Client: My target is a PurE domain-containing protein, with this sequence: MIDEKFKQIIQSKTGCAVVLAGSDSDRAHVDRIVASLKAFDIPHRVRICSAHKQPVELMNLIEEYNAIGGSVAFIAVASGTDALSGILSFHALGPVISCPPDGPNESCLTNPPGSSNAYIERPENVGKFIAQIYAGINPTFRRHLEQIKAQKLHKLRKTDADLRAKSKGT

The starting design is an 80-residue minibinder: HDDDAEVELSREEALEILREFDMEPPPPEMSQRDKKITFRVFRQILAHLGAGGVMPRAQAAALRRFVSELEAEDEAAAAQ

Predicted starting complex, target first:
Amino acid sequence: MIDEKFKQIIQSKTGCAVVLAGSDSDRAHVDRIVASLKAFDIPHRVRICSAHKQPVELMNLIEEYNAIGGSVAFIAVASGTDALSGILSFHALGPVISCPPDGPNESCLTNPPGSSNAYIERPENVGKFIAQIYAGINPTFRRHLEQIKAQKLHKLRKTDADLRAKSKGT
Amino acid sequence: HDDDAEVELSREEALEILREFDMEPPPPEMSQRDKKITFRVFRQILAHLGAGGVMPRAQAAALRRFVSELEAEDEAAAAQ
Repeated sequence: MIDEKFKQIIQSKTGCAVVLAGSDSDRAHVDRIVASLKAFDIPHRVRICSAHKQPVELMNLIEEYNAIGGSVAFIAVASGTDALSGILSFHALGPVISCPPDGPNESCLTNPPGSSNAYIERPENVGKFIAQIYAGINPTFRRHLEQIKAQKLHKLRKTDADLRAKSKGT
Repeated sequence: HDDDAEVELSREEALEILREFDMEPPPPEMSQRDKKITFRVFRQILAHLGAGGVMPRAQAAALRRFVSELEAEDEAAAAQ
């Protein structure tokens, strides 16, 4: 099920992500998450598995990732009554972040004890968060975080300078 | 006066609610391992629904007990 190349990435402990969607109908939302992961060069895979309809497959999937024994984070994508993040965070050894397609959707915030809660509303912010989780052990992720921040600050400073120059001309 | 003591559901009512939430009981031909996993995950889903206020906590607890009863019935049938 898990391809050998991705197993090796997990085992390297350099940080990677699995986007796990409960339905194929959320493809556009998943694509936004994937784009954010690509912006930080985060290795990733997309999986589809419903906690409600595929409980055996979900448990087998979680156990397979756990058995690899490296570093992998999960992004749970499920609308409505989001039990997926609760099941994932109870059983998975890696961190789990809920990023539901029907935001705001706070169902993960009331996961019972033994599960965890992490929530990112905007799919575009997921890549930064995953890079932050692993920046202490992955110098490439640290450099991307620094570069993207510097680029955004530069653009803001340039825009301010341009606006101030225009005000002096009038 | 005991708010969560007694939510009584007939078998048919409990099954209807489970199906509404996409929780179909496992078929008889499913392996015993896979049935146990299915019943465990269903109880966890029901705990999430009750904790999140999607259904009353007493109703979620009653459904969790019903799922445990289904599991016990399945185990008794397999022993025969």

How does it sit?

Consultant: Every structure and binding outcome here is a prediction from a computed model, not a measurement. The binder lays its second helix across the target. At one end, binder R33 forms a hydrogen bond to target N60 and a salt bridge to E63. Binder D34, I37, T38 and V41 cover the target's P55, V56, M59 and I87, while binder Q44, I45, H48 and L49 continue toward its H91, A83, P112 and T81. Binder F21 and D22, in the first helix and following loop, meet target H52 and K53.

Client: What happens with R to A at position 33 and A to K at position 51?

Consultant: Binder R33 holds target N60 and E63, and binder A51 grazes target T110 and P112. The pair is predicted to destabilize the complex severely, leaving no reliable pose. Losing arginine's polar contacts or accommodating a long lysine could each be responsible.

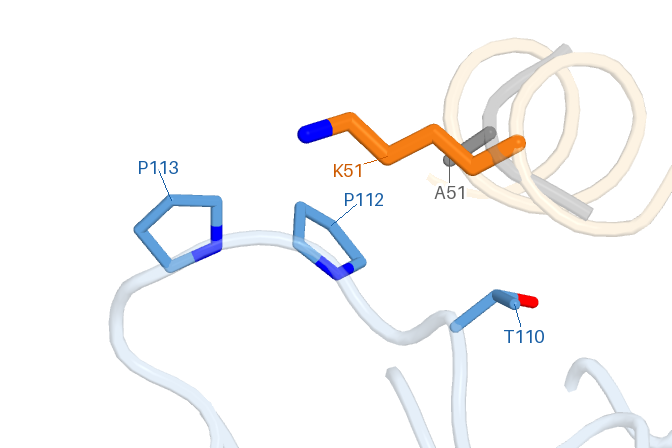
A to K at position 51 near target T110, P112 and P113, with the old side chain gray, the new one orange and target residues blue. Only one of the repeated predictions is pictured each time, with dashes for its possible hydrogen bonds; the discussion ignores those that don't recur across predictions.

Client: What about F to H at position 21 and H to F at position 48?

Consultant: The backbone of binder F21 hydrogen-bonds to target H52. Binder H48 rests on target A83, N111 and P112, hydrogen-bonding to N111. This design comes out ahead in the prediction and becomes the working design. H21 keeps the backbone bond, F48 lies against target A83, G86, I87 and P112, and binder I45 gains contact with target A51. A nonpolar ring plausibly suits that greasy patch, though neither replacement is tested alone.

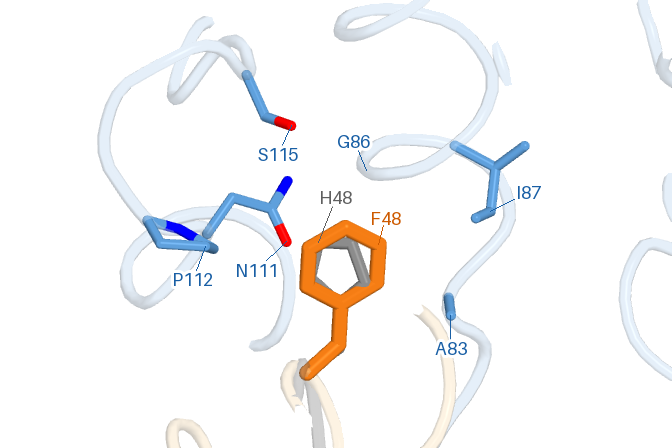
H to F at position 48, with target A83, G86, I87, N111 and P112.

Client: And T to I at position 38?

Consultant: Binder T38 sits against target P55. The replacement is expected to reduce affinity sharply. I38 contacts target V56 instead, and binder I45 loses target A51. Threonine's size and shape seem to fit here, and isoleucine may shift how the helix sits.

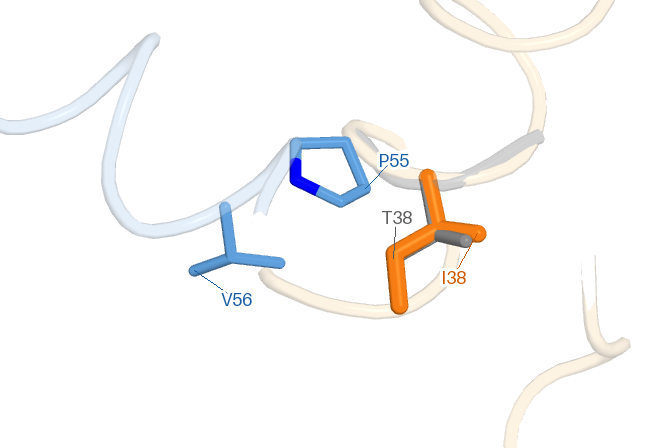
T to I at position 38, beside target P55 and V56.

Client: How about D to E at position 22 with M to A at position 23?

Consultant: In the binder's loop, D22 leans on target K53 and M23 brushes target H52. The design falls far behind in the prediction, with no dependable placement. Those modest contacts don't explain so large a loss, though methionine might support the binder's own fold.

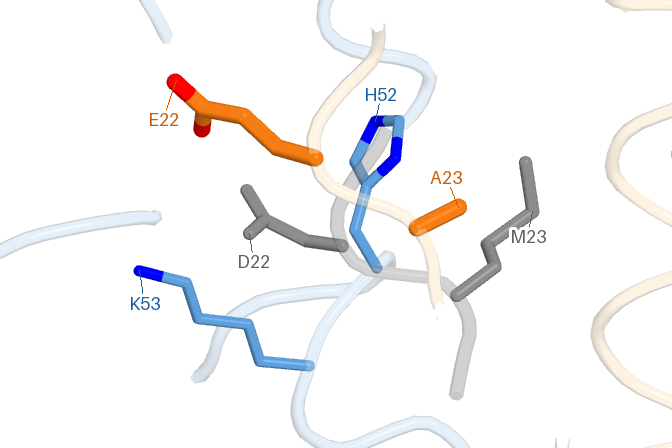
D to E at position 22 and M to A at position 23, laid onto the earlier design's pose near target H52 and K53.

Client: What does A to E at position 47 do?

Consultant: Binder A47, in the second helix, has no consistent target contact. The replacement is predicted to stabilize the complex, so it joins the working design. E47 reaches target P112, probably because its longer side chain can lay its carbon atoms against the proline ring.

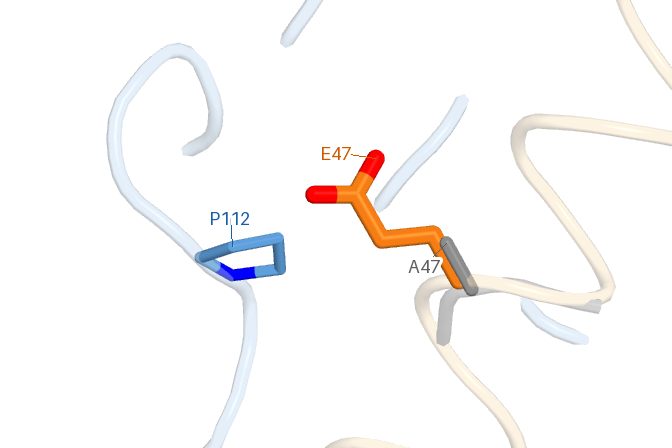
A to E at position 47, beside target P112.

Client: Suppose we combine R to W at position 40, V to T at position 41, F to L at position 42 and A to E at position 51.

Consultant: Binder V41 nestles against target P55, M59 and I87. The others make glancing contacts: R40 with target M59, F42 with target H52 and P55, and A51 with target T110. Predicted affinity drops steeply, and no trustworthy pose emerges. Threonine's hydroxyl may be unwelcome in valine's nonpolar niche, but any of the four could contribute.

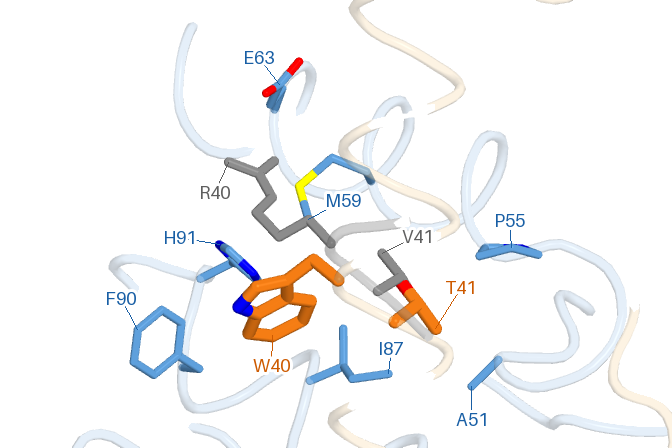
V to T at position 41 and R to W at position 40, with target P55, M59, E63 and I87.

Client: What about F to H at position 42 and I to R at position 45?

Consultant: Binder F42 only skims target H52 and P55, whereas I45 fits among target A51, H52, A83 and I87. Together the replacements are predicted to destabilize the complex greatly, and its arrangement becomes uncertain. Burying arginine's charge in that largely nonpolar spot is a likely cost.

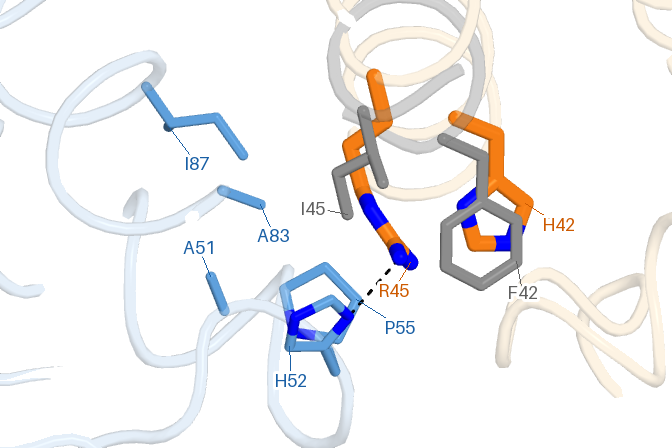
I to R at position 45 and F to H at position 42, with target A51, H52, P55, A83 and I87.

Client: How do R to Q at position 33, T to Y at position 38, Q to I at position 44 and F to W at position 48 fare together?

Consultant: Binder R33 bonds to target N60, T38 meets target P55, and F48 covers the target patch around A83. Binder Q44 lies on target I87 and hydrogen-bonds to H91. The combination comes out far behind in the prediction, without a credible pose. Isoleucine cannot make glutamine's side-chain bond, and the bulkier rings may crowd the interface.

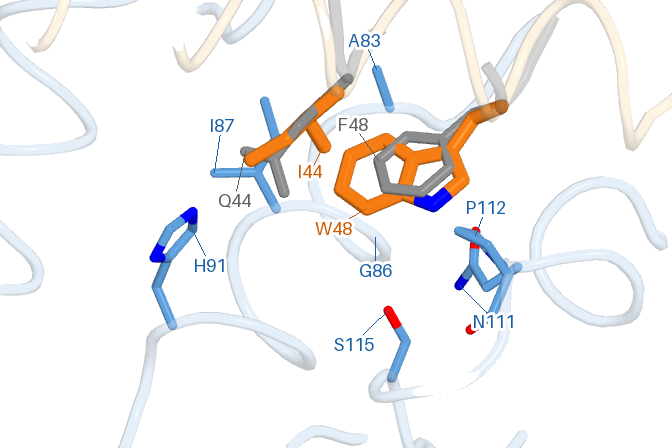
F to W at position 48 and Q to I at position 44, with target A83, I87, H91 and P112.

Client: And R to H at position 33, Q to H at position 44, I to Y at position 45 and E to Y at position 47?

Consultant: Binder R33 and Q44 hydrogen-bond to target N60 and H91 respectively, I45 fills the space by target A83 and I87, and E47 touches target P112. A large loss of affinity is expected, and the binder finds no convincing position. Rigid rings may fail to reproduce those fits, though the blame cannot be divided.

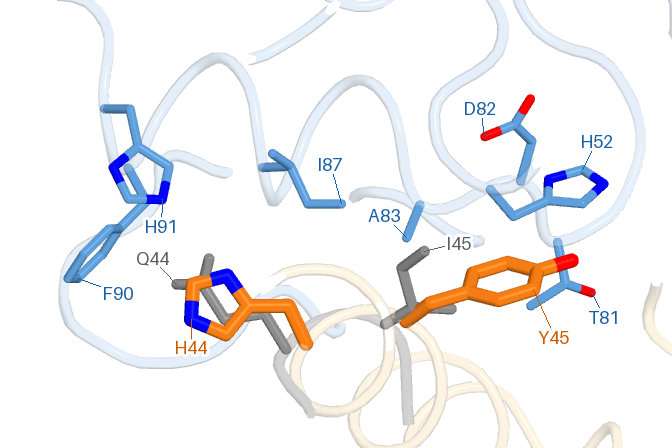
I to Y at position 45 and Q to H at position 44, with target H52, A83, I87 and H91.

Client: What about just F to Y at position 42?

Consultant: Binder F42 makes only light contact with target H52 and P55. This design comes out behind in the prediction and is set aside. Y42 brushes the same residues, so the contacts offer no explanation.

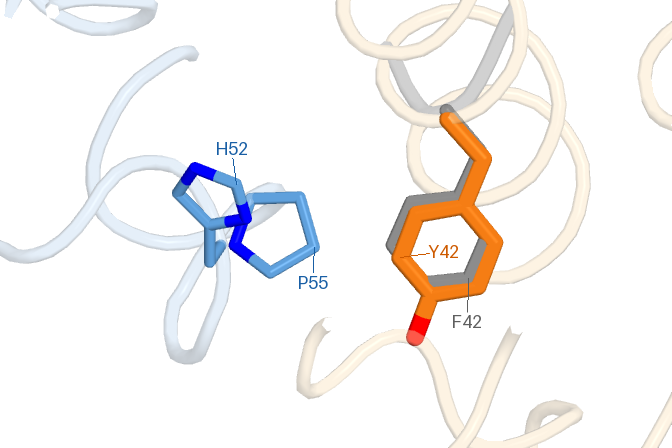
F to Y at position 42, near target H52 and P55.

Client: Take A to E at position 5, E to D at position 29, F to Y at position 42 and G to A at position 52.

Consultant: Binder loop residues A5 and E29 have no lasting target contact, F42 skims target H52 and P55, and G52 grazes target T110. The set is expected to enhance affinity, and all four enter the working design. Binder A52 rests on target S107 and makes a backbone hydrogen bond to T110. Contacts at the other three positions are unchanged, while binder V41 loses target I87 and E47 loosens from target P112. Since Y42 alone is unfavorable, alanine is a plausible source of the gain, adding a methyl group and favoring the helix, but it is not isolated.

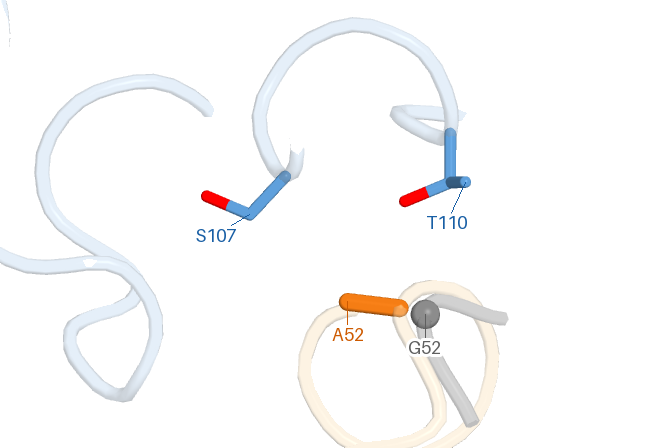
G to A at position 52, with target S107 and T110.

Client: What follows from E to K at position 47 and A to S at position 51?

Consultant: Binder E47 now just brushes target P112, as binder A51 does target T110. The pair is predicted to destabilize the complex. K47 stays marginal and S51 presses closer to T110, but binder A52 loses its backbone bond there. The added contact may come at that bond's expense, and the charge reversal could also matter.

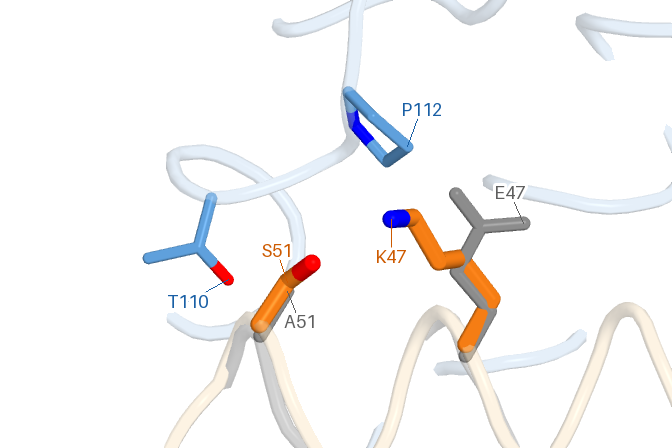
A to S at position 51 and E to K at position 47, with target T110 and P112.

Client: And H to F at position 21 with D to A at position 22?

Consultant: Binder H21 bonds through its backbone to target H52, and D22 lies against target K53. Affinity is expected to fall. Both contacts survive, but binder A52's bond to target T110 disappears. Removing a negative charge beside the lysine may hurt, although the return to phenylalanine could too.

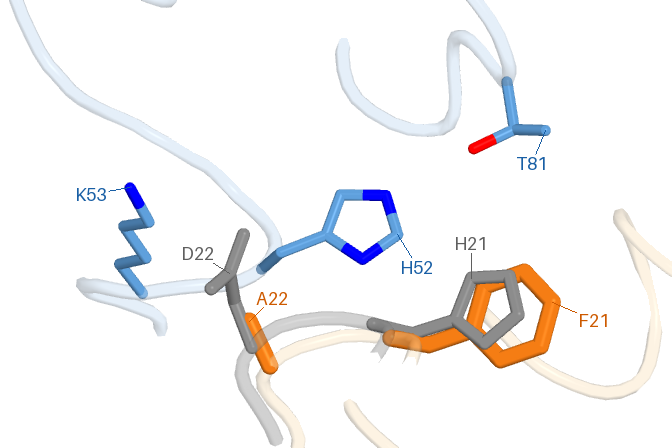
D to A at position 22 and H to F at position 21, with target H52, K53 and T81.

Client: How about Y to E at position 42 and Q to E at position 44?

Consultant: Binder Y42 grazes target H52 and P55, while Q44 engages target I87 and H91. The prediction puts this design far behind. E42 has no regular target contact, and E44 keeps glutamine's contacts. Binder I45 and E47 regain target A51 and P112, but binder A52 loses its bond to target T110. The contacts hardly account for the size of the drop; placing new charges near nonpolar surface might.

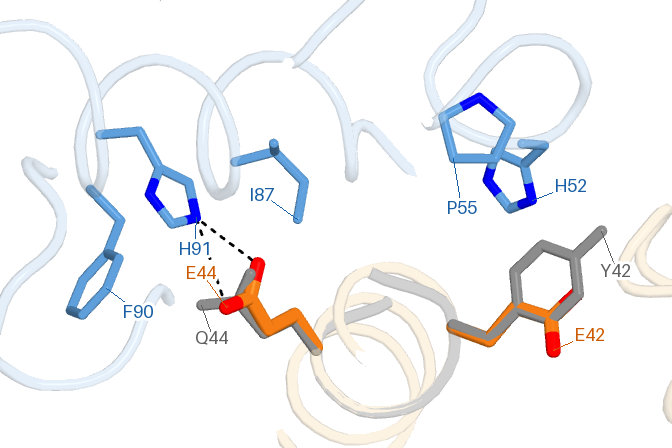
Q to E at position 44 and Y to E at position 42, with target H52, P55, I87 and H91.

Client: What of D to S at position 22 and Q to V at position 44?

Consultant: Binder D22 meets target K53, and Q44 spans target I87 and H91. These replacements are predicted to destabilize the complex badly, with no reliable pose. Serine gives up the charge and valine the side-chain hydrogen bond, and either could matter.

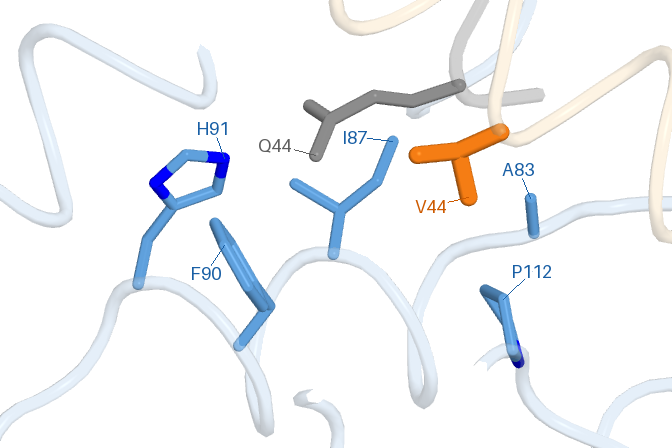
Q to V at position 44, with target I87, F90 and H91.

Client: And M to V at position 23 with Q to N at position 44?

Consultant: Binder M23 lightly touches target H52, and Q44 rests on target I87 while bonding to H91. The pair is expected to reduce affinity greatly. V23 has no stable target contact, N44 keeps the H91 bond but leaves I87, and binder A52's bond to target T110 goes. Glutamine's length and neutral amide may both count, though it is never replaced alone.

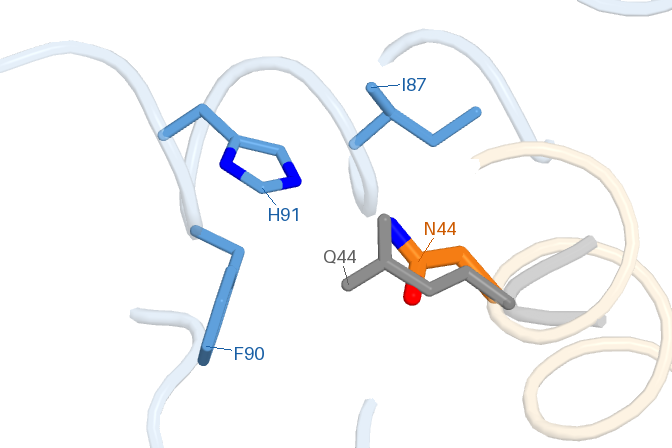
Q to N at position 44, with target I87, F90 and H91.

Client: What about D to A at position 34, T to S at position 38, V to L at position 41 and A to G at position 51?

Consultant: Binder D34 contacts target V56, T38 meets target P55, V41 sits on target P55 and M59, and binder A51 grazes target T110. This design lands far behind in the prediction, with no well-defined pose. Resizing several side chains may spoil a close fit, and glycine may weaken the helix.

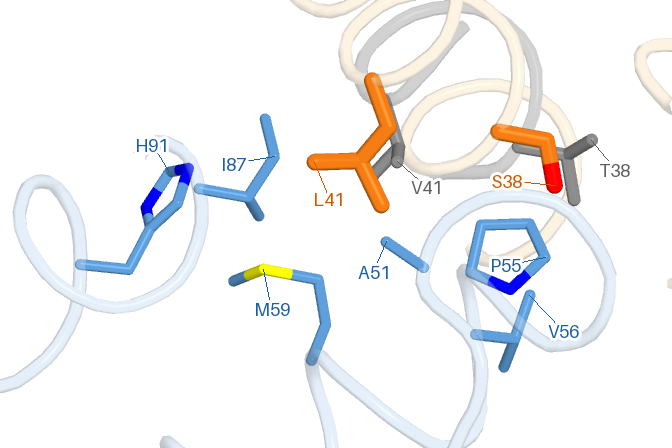
V to L at position 41 and T to S at position 38, with target P55, V56, M59 and I87.

Client: Which design is best overall?

Consultant: The working design carrying E5, H21, D29, Y42, E47, F48 and A52. It comes out far ahead of the start in the prediction, with a confidently modelled interface. Its sequence is: HDDDEEVELSREEALEILREHDMEPPPPDMSQRDKKITFRVYRQILEFLGAAGVMPRAQAAALRRFVSELEAEDEAAAAQ

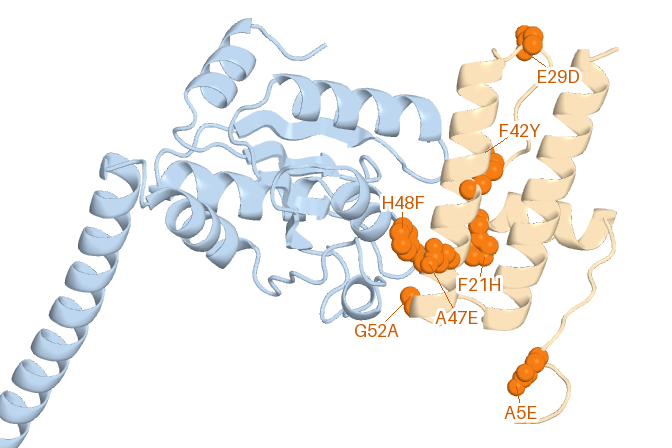
The whole final complex, with the target pale blue, the binder pale orange and side chains that differ from the start as orange spheres.

Client: So what does this target want from a binder?

Consultant: The predictions favor a helix with closely fitted, mostly nonpolar side chains. Binder I37, T38 and V41 cover the target's P55, V56 and M59, and I45 and F48 cover its A83 and I87. Polar contacts complete the fit: binder R33 to target N60, a neutral Q44 to target H91, and acidic D22 beside target K53. The backbones of binder H21 and a small A52 bond to target H52 and T110. Glutamate is favored over alanine at position 47, although its contact later fades.

The predictions argue against isoleucine at position 38 and against tyrosine alone at position 42. Less certainly, because these replacements come in groups, they discourage charge or extra bulk at position 45 and giving up D22, M23, R33, V41, Q44 or the binder's A51.